The target is the hydrogenase maturation peptidase HycI, from unclassified Candidatus Omnitrophota.

Target sequence: MSNLLTAEIDDLLKPAAALTVIICVGNTLRSDDGVGPYIASYLSNSKLLAVIDAGYNPENFIGEAAGLKPGRIVIIDAADFGGKAGEVKVINEGDIPGASLSTHAIPLKVIYHILKEDTASEIKFIGIQPKEVRHGECLSPEVRAAADKIITKIKKEFTDA

Starting minibinder: MLTEEERRFEEEEEEEREMARKAEELFDAFKAERRRLKGMPNGKELAKAAYQQFRAQLRALFQ

Predicted structure:
Amino acid sequence: MSNLLTAEIDDLLKPAAALTVIICVGNTLRSDDGVGPYIASYLSNSKLLAVIDAGYNPENFIGEAAGLKPGRIVIIDAADFGGKAGEVKVINEGDIPGASLSTHAIPLKVIYHILKEDTASEIKFIGIQPKEVRHGECLSPEVRAAADKIITKIKKEFTDA
Amino acid sequence: MLTEEERRFEEEEEEEREMARKAEELFDAFKAERRRLKGMPNGKELAKAAYQQFRAQLRALFQ
């Protein structure tokens, strides 16, 4: 199946020379849109990793992320890029404006611009294709499986960092 | 026929689209202002001020 993490995603989920900040975005009351907070709830900070559970108001945490002066910021969010449910993809800068379903807050392209203005960090978006975003508190099996792979990868790679 | 839950979901989606549209309008206005300031004396300082105003407007929108 095509739910394996790509090499590009794997590289984003392992330690770099400088601090990585992972910003998890989503709404736990909107089914698969809760995938970011779900991932954040299983992770802990380490020397090379800071995890921010931004919920559906990521603008409130931009200052915190920038203040950590990370080398890299990785935003994880549910995103409709036309893939299969649970598919995981790096959202390219040119595709950012149309990719987010996670909040009624700031569009991803605006968040990207703010972070580029406020930091010298490399900024990447990882989108997880949702199956369901109607009211509900549970992830679909496909999205949960993708989230669990991401959690496992991060824990494995950052445990000794 | 929509249930009450489905009707509220559609209302929330419409509100979310409107807020995103407003945020993009603020962003586009900032980009236009930064472009206008390019090449002016003290344009870099004015562009920095325009950015801070954009950020303040954006925060106010989502309060």

All structures and binding outcomes here are computed predictions, not measurements.

## Mutant 1: E12T and E24L

On the binder's first helix, Glu12 forms a salt bridge with target Arg30, while Glu24 lies against target Pro107 and pairs with Lys109. Predicted binding is essentially unchanged, so the starting design remains the incumbent. Thr12 finds no steady partner, and Leu24 meets target Gly98 and Pro107. The swaps may be individually neutral or may cancel out.

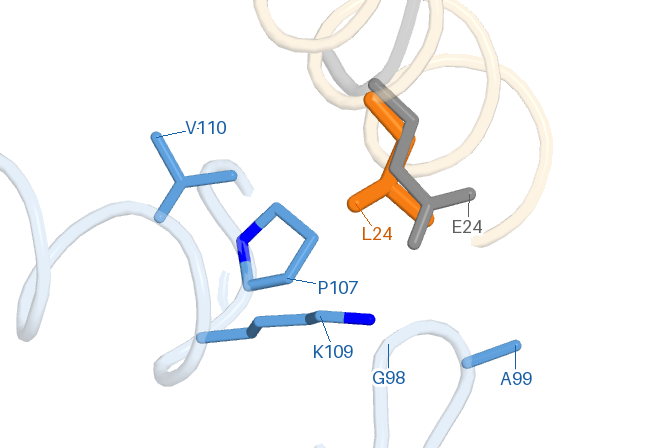
E24L near target Gly98, Pro107 and Lys109, with the old side chain gray, the new one orange and target residues blue. Here and below, any dashes link polar atoms that lie close in one sampled model; only those that persist from model to model count as bonds in the text.

## Mutant 2: F30H and R55I

Binder Phe30 rests on target His113. Arg55, on the second helix, touches target Ile114 and pairs with Asp118. The mutant ranks far worse and cannot be placed reliably on the target. Isoleucine cannot form the salt bridge, a plausible cause, though His30 may also contribute.

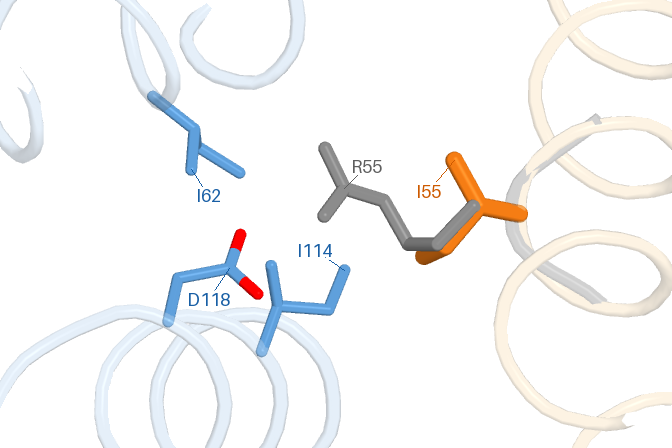
R55I, overlaid on the incumbent's pose, near target Ile114 and Asp118.

## Mutant 3: E5D and F54L

Binder Glu5 contacts target His135, and Phe54 only grazes target Val110 and Ile114. This pair underperforms severely in silico, leaving the binding mode uncertain. Such modest contacts do not explain the drop; perhaps Phe54 helps hold the binder's helices together.

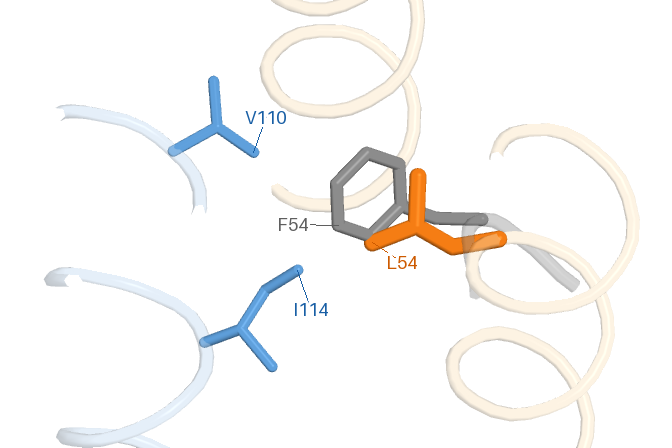
F54L beside target Val110 and Ile114.

## Mutant 4: E12D and L58M

These swaps alter binder Glu12, paired with target Arg30, and Leu58, which leans on target Ile106. Predicted affinity is lower. The shorter Asp12 loses the salt bridge, while Met58 still reaches Ile106. Either the lost charge pair or methionine's greater flexibility could be responsible.

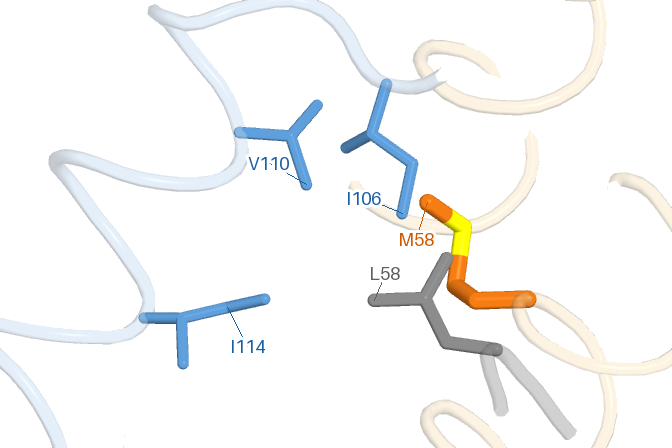
L58M with target Ile106, Val110 and Ile114.

## Mutant 5: F27L and F62K

Binder Phe27 sits against target Val110 and His113, and Phe62 against target Ala105 and Ile106. The mutant outperforms the incumbent in silico and replaces it. Leu27 keeps both contacts. Lys62 still touches Ile106 and adds a hydrogen bond to target Asn57 and a salt bridge to Glu59. Lysine probably suits this boundary between nonpolar and acidic surface, although Leu27 may share the credit.

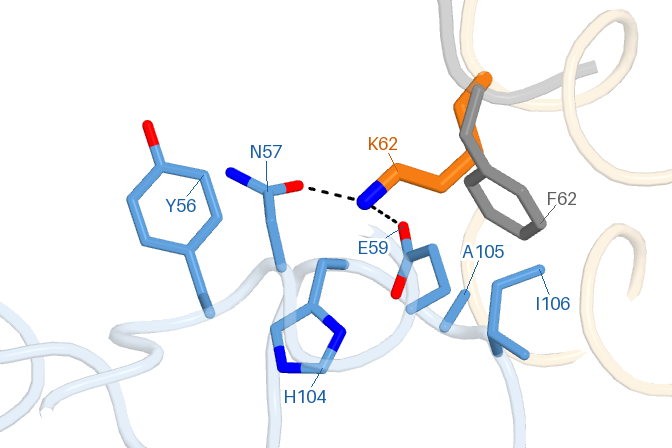
F62K among target Asn57, Glu59 and Ile106.

## Mutant 6: E16N and M19I

Binder Glu16 pairs with target Arg30 and touches Thr103, while Met19 contacts target Ala105. Predicted binding is improved, and both swaps are carried forward. Asn16 and Ile19 each rest on Ala105. Compact, uncharged side chains may fit this loop well enough to outweigh the lost salt bridge.

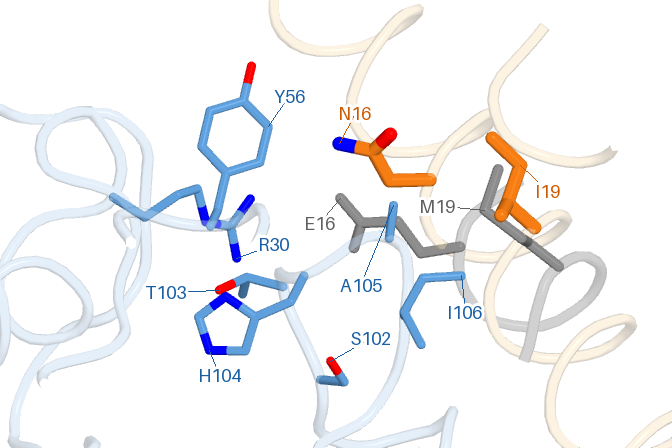
E16N and M19I near target Arg30, Thr103 and Ala105.

## Mutant 7: E13D and A20L

Binder Glu13 forms a salt bridge with target Arg30. Ala20 nestles against target Ala99 and Pro107, its backbone hydrogen-bonded to that of Ala105. The result is greatly inferior by the score. Asp13 keeps the bridge, but Leu20 retains only Pro107, and binder Asn16 slips off Ala105. The bulkier leucine probably pushes the helix away from the loop.

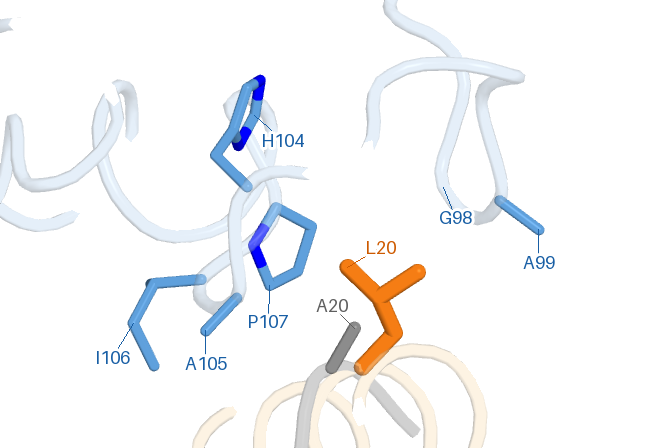
A20L facing target Ala99, Ala105 and Pro107.

## Mutant 8: E24L and K31L

Binder Glu24 touches target Gly98 and Pro107 and pairs with Lys109; Lys31 lies on target His113. Predicted affinity is higher, making this the new incumbent. Leu24 contacts all three of glutamate's partners, and Leu31 stays on His113. Nonpolar packing seems to serve better than charge here. E24L brought no net gain in mutant 1, so its companion swap or the changed background may matter.

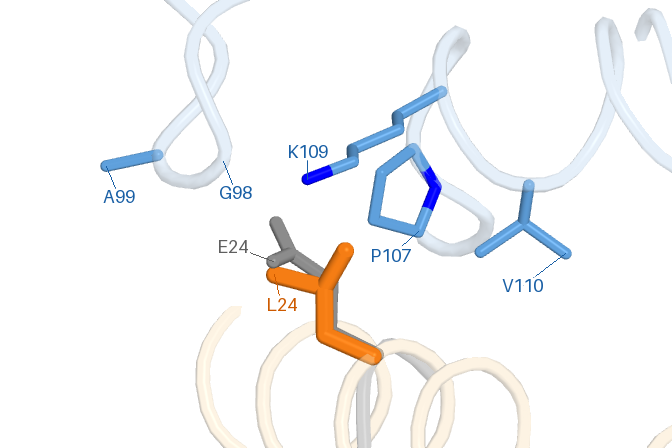
E24L with target Gly98, Pro107 and Lys109.

## Mutant 9: L24Y and R34K

Binder Leu24 covers target Gly98, Pro107 and Lys109, and Arg34 pairs with target Glu117. The mutant ranks about level with the incumbent, which stays. Tyr24 keeps Pro107 and Lys109, and Lys34 preserves the salt bridge, suggesting that either positive side chain will serve.

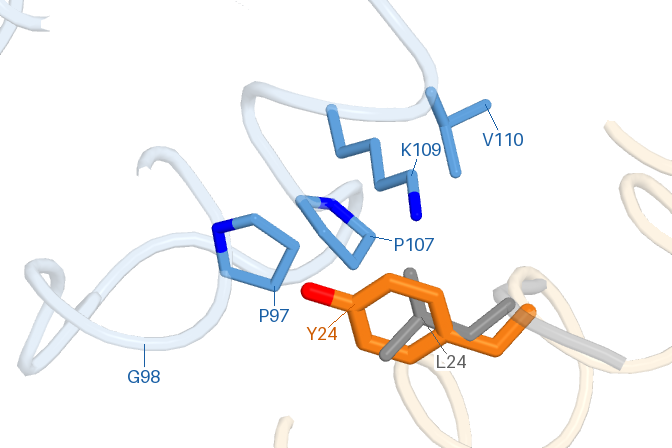
L24Y near target Gly98, Pro107 and Lys109.

## Mutant 10: L24W and R55F

Aromatic rings replace binder Leu24, on the target's Pro107 patch, and Arg55, which meets target Ile114 and Asp118. Predicted binding is sharply reduced. Trp24 adds contact with target Val110 and a hydrogen bond to the Gly98 backbone, but Phe55 leaves both partners for target Glu59. As in mutant 2, removing Arg55 accompanies a large drop, which points to its salt bridge without isolating it.

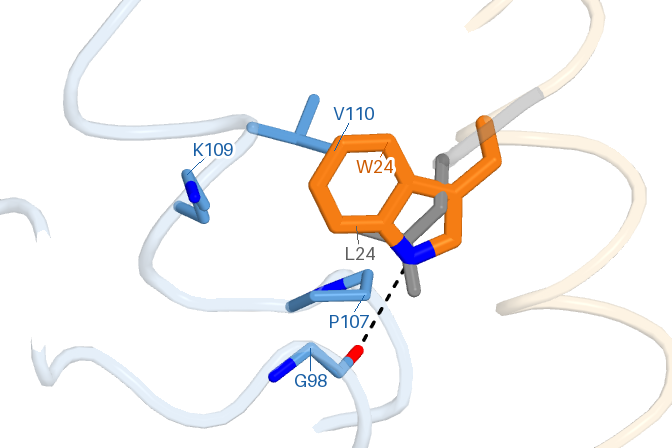
L24W against target Gly98, Pro107, Lys109 and Val110.

## Mutant 11: N16R and R34K

In the incumbent, Asn16 hydrogen-bonds to the target's Thr103 backbone and touches Ala105, while Arg34 pairs with target Glu117. Predicted affinity hardly moves, and neither swap is kept. Arg16 lies along target His104 and Ala105, and Lys34 again holds the bridge. The asparagine's hydrogen bond appears replaceable.

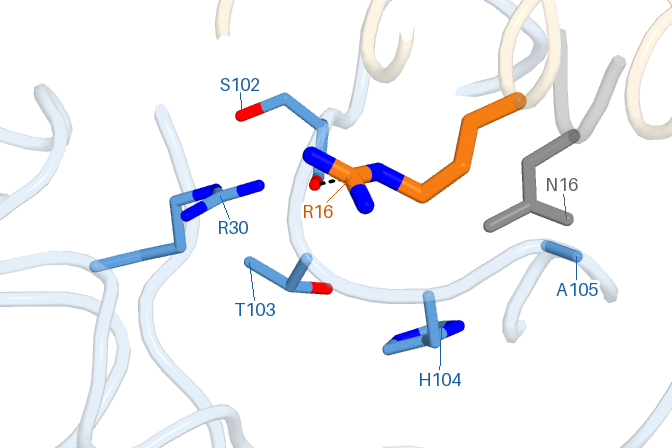
N16R beside target Thr103, His104 and Ala105.

## Mutant 12: A20Q and L24F

Binder Ala20 and Leu24 both touch target Pro107, with Leu24 also reaching Gly98 and Lys109. The mutant ranks worse. Gln20 stays on Pro107, Phe24 trades Gly98 for Val110, and binder Asn16 loses target Ala105. Since tyrosine was tolerated at position 24, crowding at position 20 is the likelier cause.

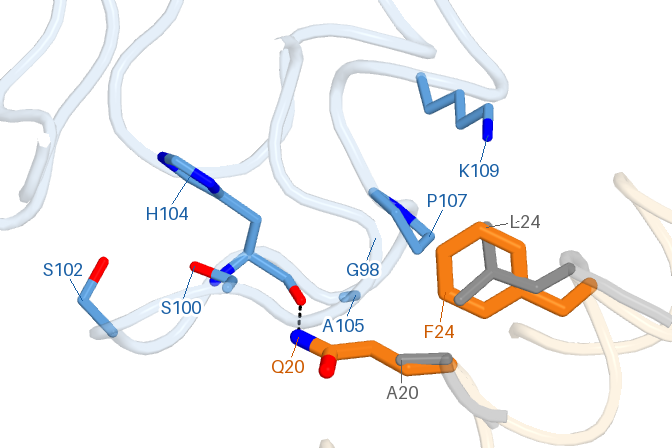
A20Q and L24F around target Gly98, Ala105, Pro107 and Lys109.

## Mutant 13: F9E and N16I

Binder Phe9 rests on target Arg30, and Asn16 contacts target Thr103 and Ala105. Predicted binding is much the same, so the incumbent stands. Glu9 hydrogen-bonds to target His135, while Ile16 keeps only Ala105. Both positions seem permissive, though opposing effects could be hidden.

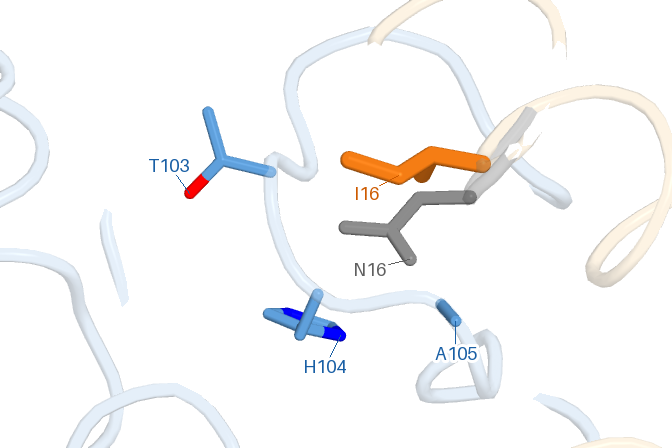
N16I near target Thr103 and Ala105.

## Mutant 14: A20K and Y51H

Binder Ala20 faces target Pro107. On the second helix, Tyr51 lies against target Glu117 and Asp118, hydrogen-bonding to the latter. This mutant underperforms by a wide margin in silico. His51 keeps that hydrogen bond, and Lys20 gains one to the target's Ser102 backbone. Bulk at position 20 may again be costly, as may the smaller ring at 51.

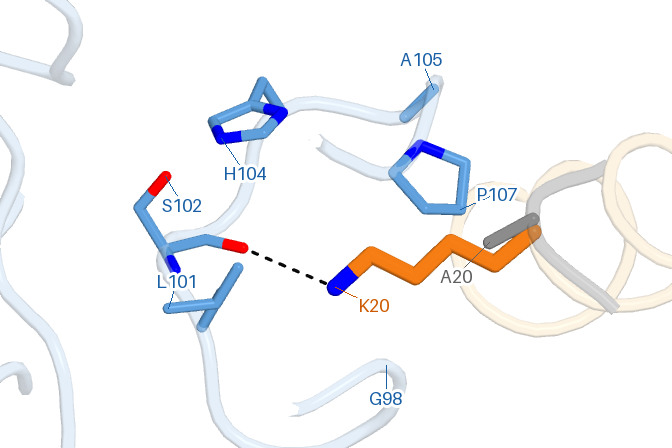
A20K with target Ser102 and Pro107.

## Mutant 15: A20M and L24F

The swaps again fall on binder Ala20 and Leu24, neighbors over target Pro107. The mutant is inferior by the score. Met20 adds target Ala99 and Phe24 adds Val110, so lost contacts are not the explanation. The larger side chains may simply fit less comfortably.

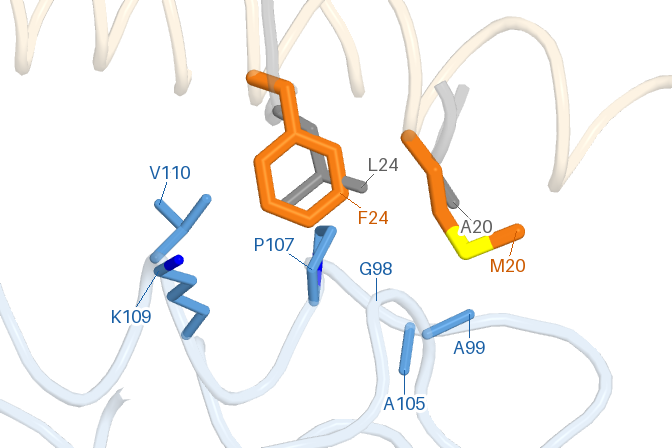
A20M and L24F near target Ala99, Pro107 and Val110.

## Mutant 16: L27Y and F30W

Binder Leu27 touches target Lys109, Val110 and His113, and Phe30 now rests on target Glu117. Predicted affinity falls. Tyr27 adds a hydrogen bond to His113 and Trp30 stays on Glu117, but binder Leu24 loses Lys109 and Leu31 loses His113. The larger rings probably displace their neighbors.

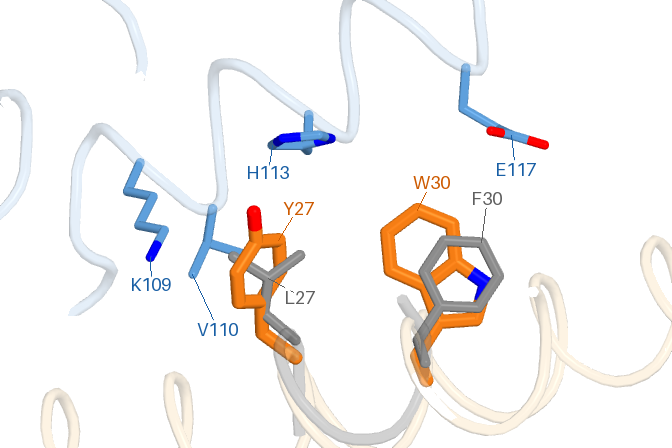
L27Y and F30W against target Lys109, Val110, His113 and Glu117.

## Mutant 17: A20L and L27N

Binder Ala20 contacts target Pro107, while Leu27 spans target Lys109, Val110 and His113. The mutant ranks far worse. Leu20 reaches target Ala99, but binder Asn16 again leaves Ala105. Asn27 hydrogen-bonds to His113 and loses Lys109. Crowding at position 20 and a polar group beside nonpolar Val110 may both hurt.

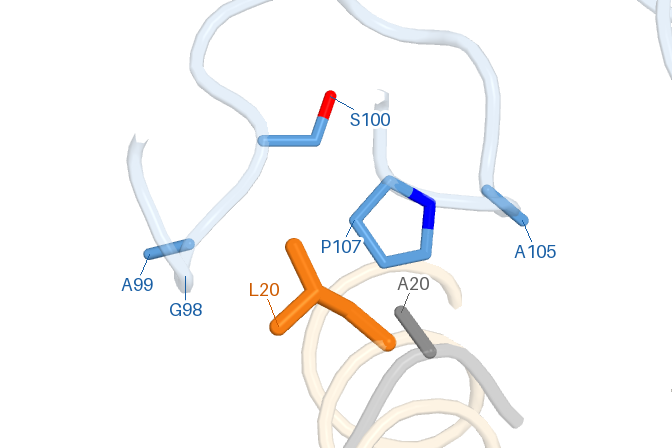
A20L beside target Ala99, Ala105 and Pro107.

## What the predictions favor

Mutant 8 is the best design overall, carrying E16N, M19I, E24L, F27L, K31L and F62K. It ranks far better than the start, and its interface is predicted with confidence.

Final sequence: MLTEEERRFEEEEEENREIARKALELLDAFLAERRRLKGMPNGKELAKAAYQQFRAQLRALKQ

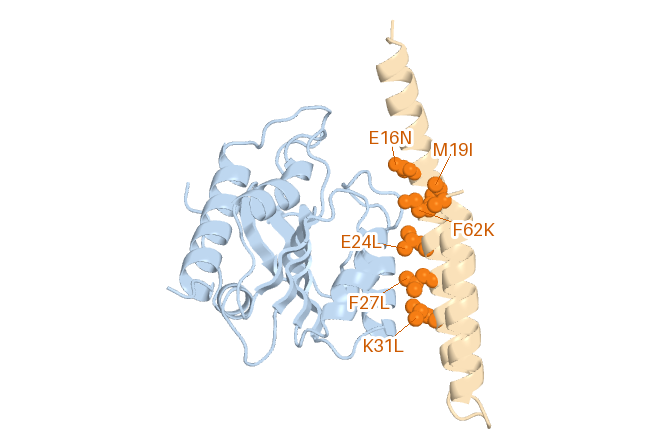
The final complex, with the target pale blue, the binder pale orange and side chains changed from the start as orange spheres.

The predictions favor a nonpolar center of modest side chains. Binder Ile19 and Ala20 meet the target loop at Ala105 and Pro107; leucines 24, 27, 31 and 58 cover Pro107, Lys109, Val110 and His113; and Phe30 rests on Glu117. Around them, complementary charges are favored: binder Glu13 for target Arg30, arginine or lysine at 34 for Glu117, Arg55 for Asp118, and Lys62 for Glu59. Binder Tyr51 adds a hydrogen bond to Asp118, while positions 9 and 16 appear to accept varied chemistry.

Because the swaps came in pairs, individual effects remain inferences. The clearest warnings are against enlarging binder Ala20 or removing Arg55, since every such mutant ranks worse. Polar replacements for Leu27 and shrinking Phe54 also warrant caution. Extra contacts or hydrogen bonds do not by themselves improve predicted binding, particularly when they disturb the packing nearby.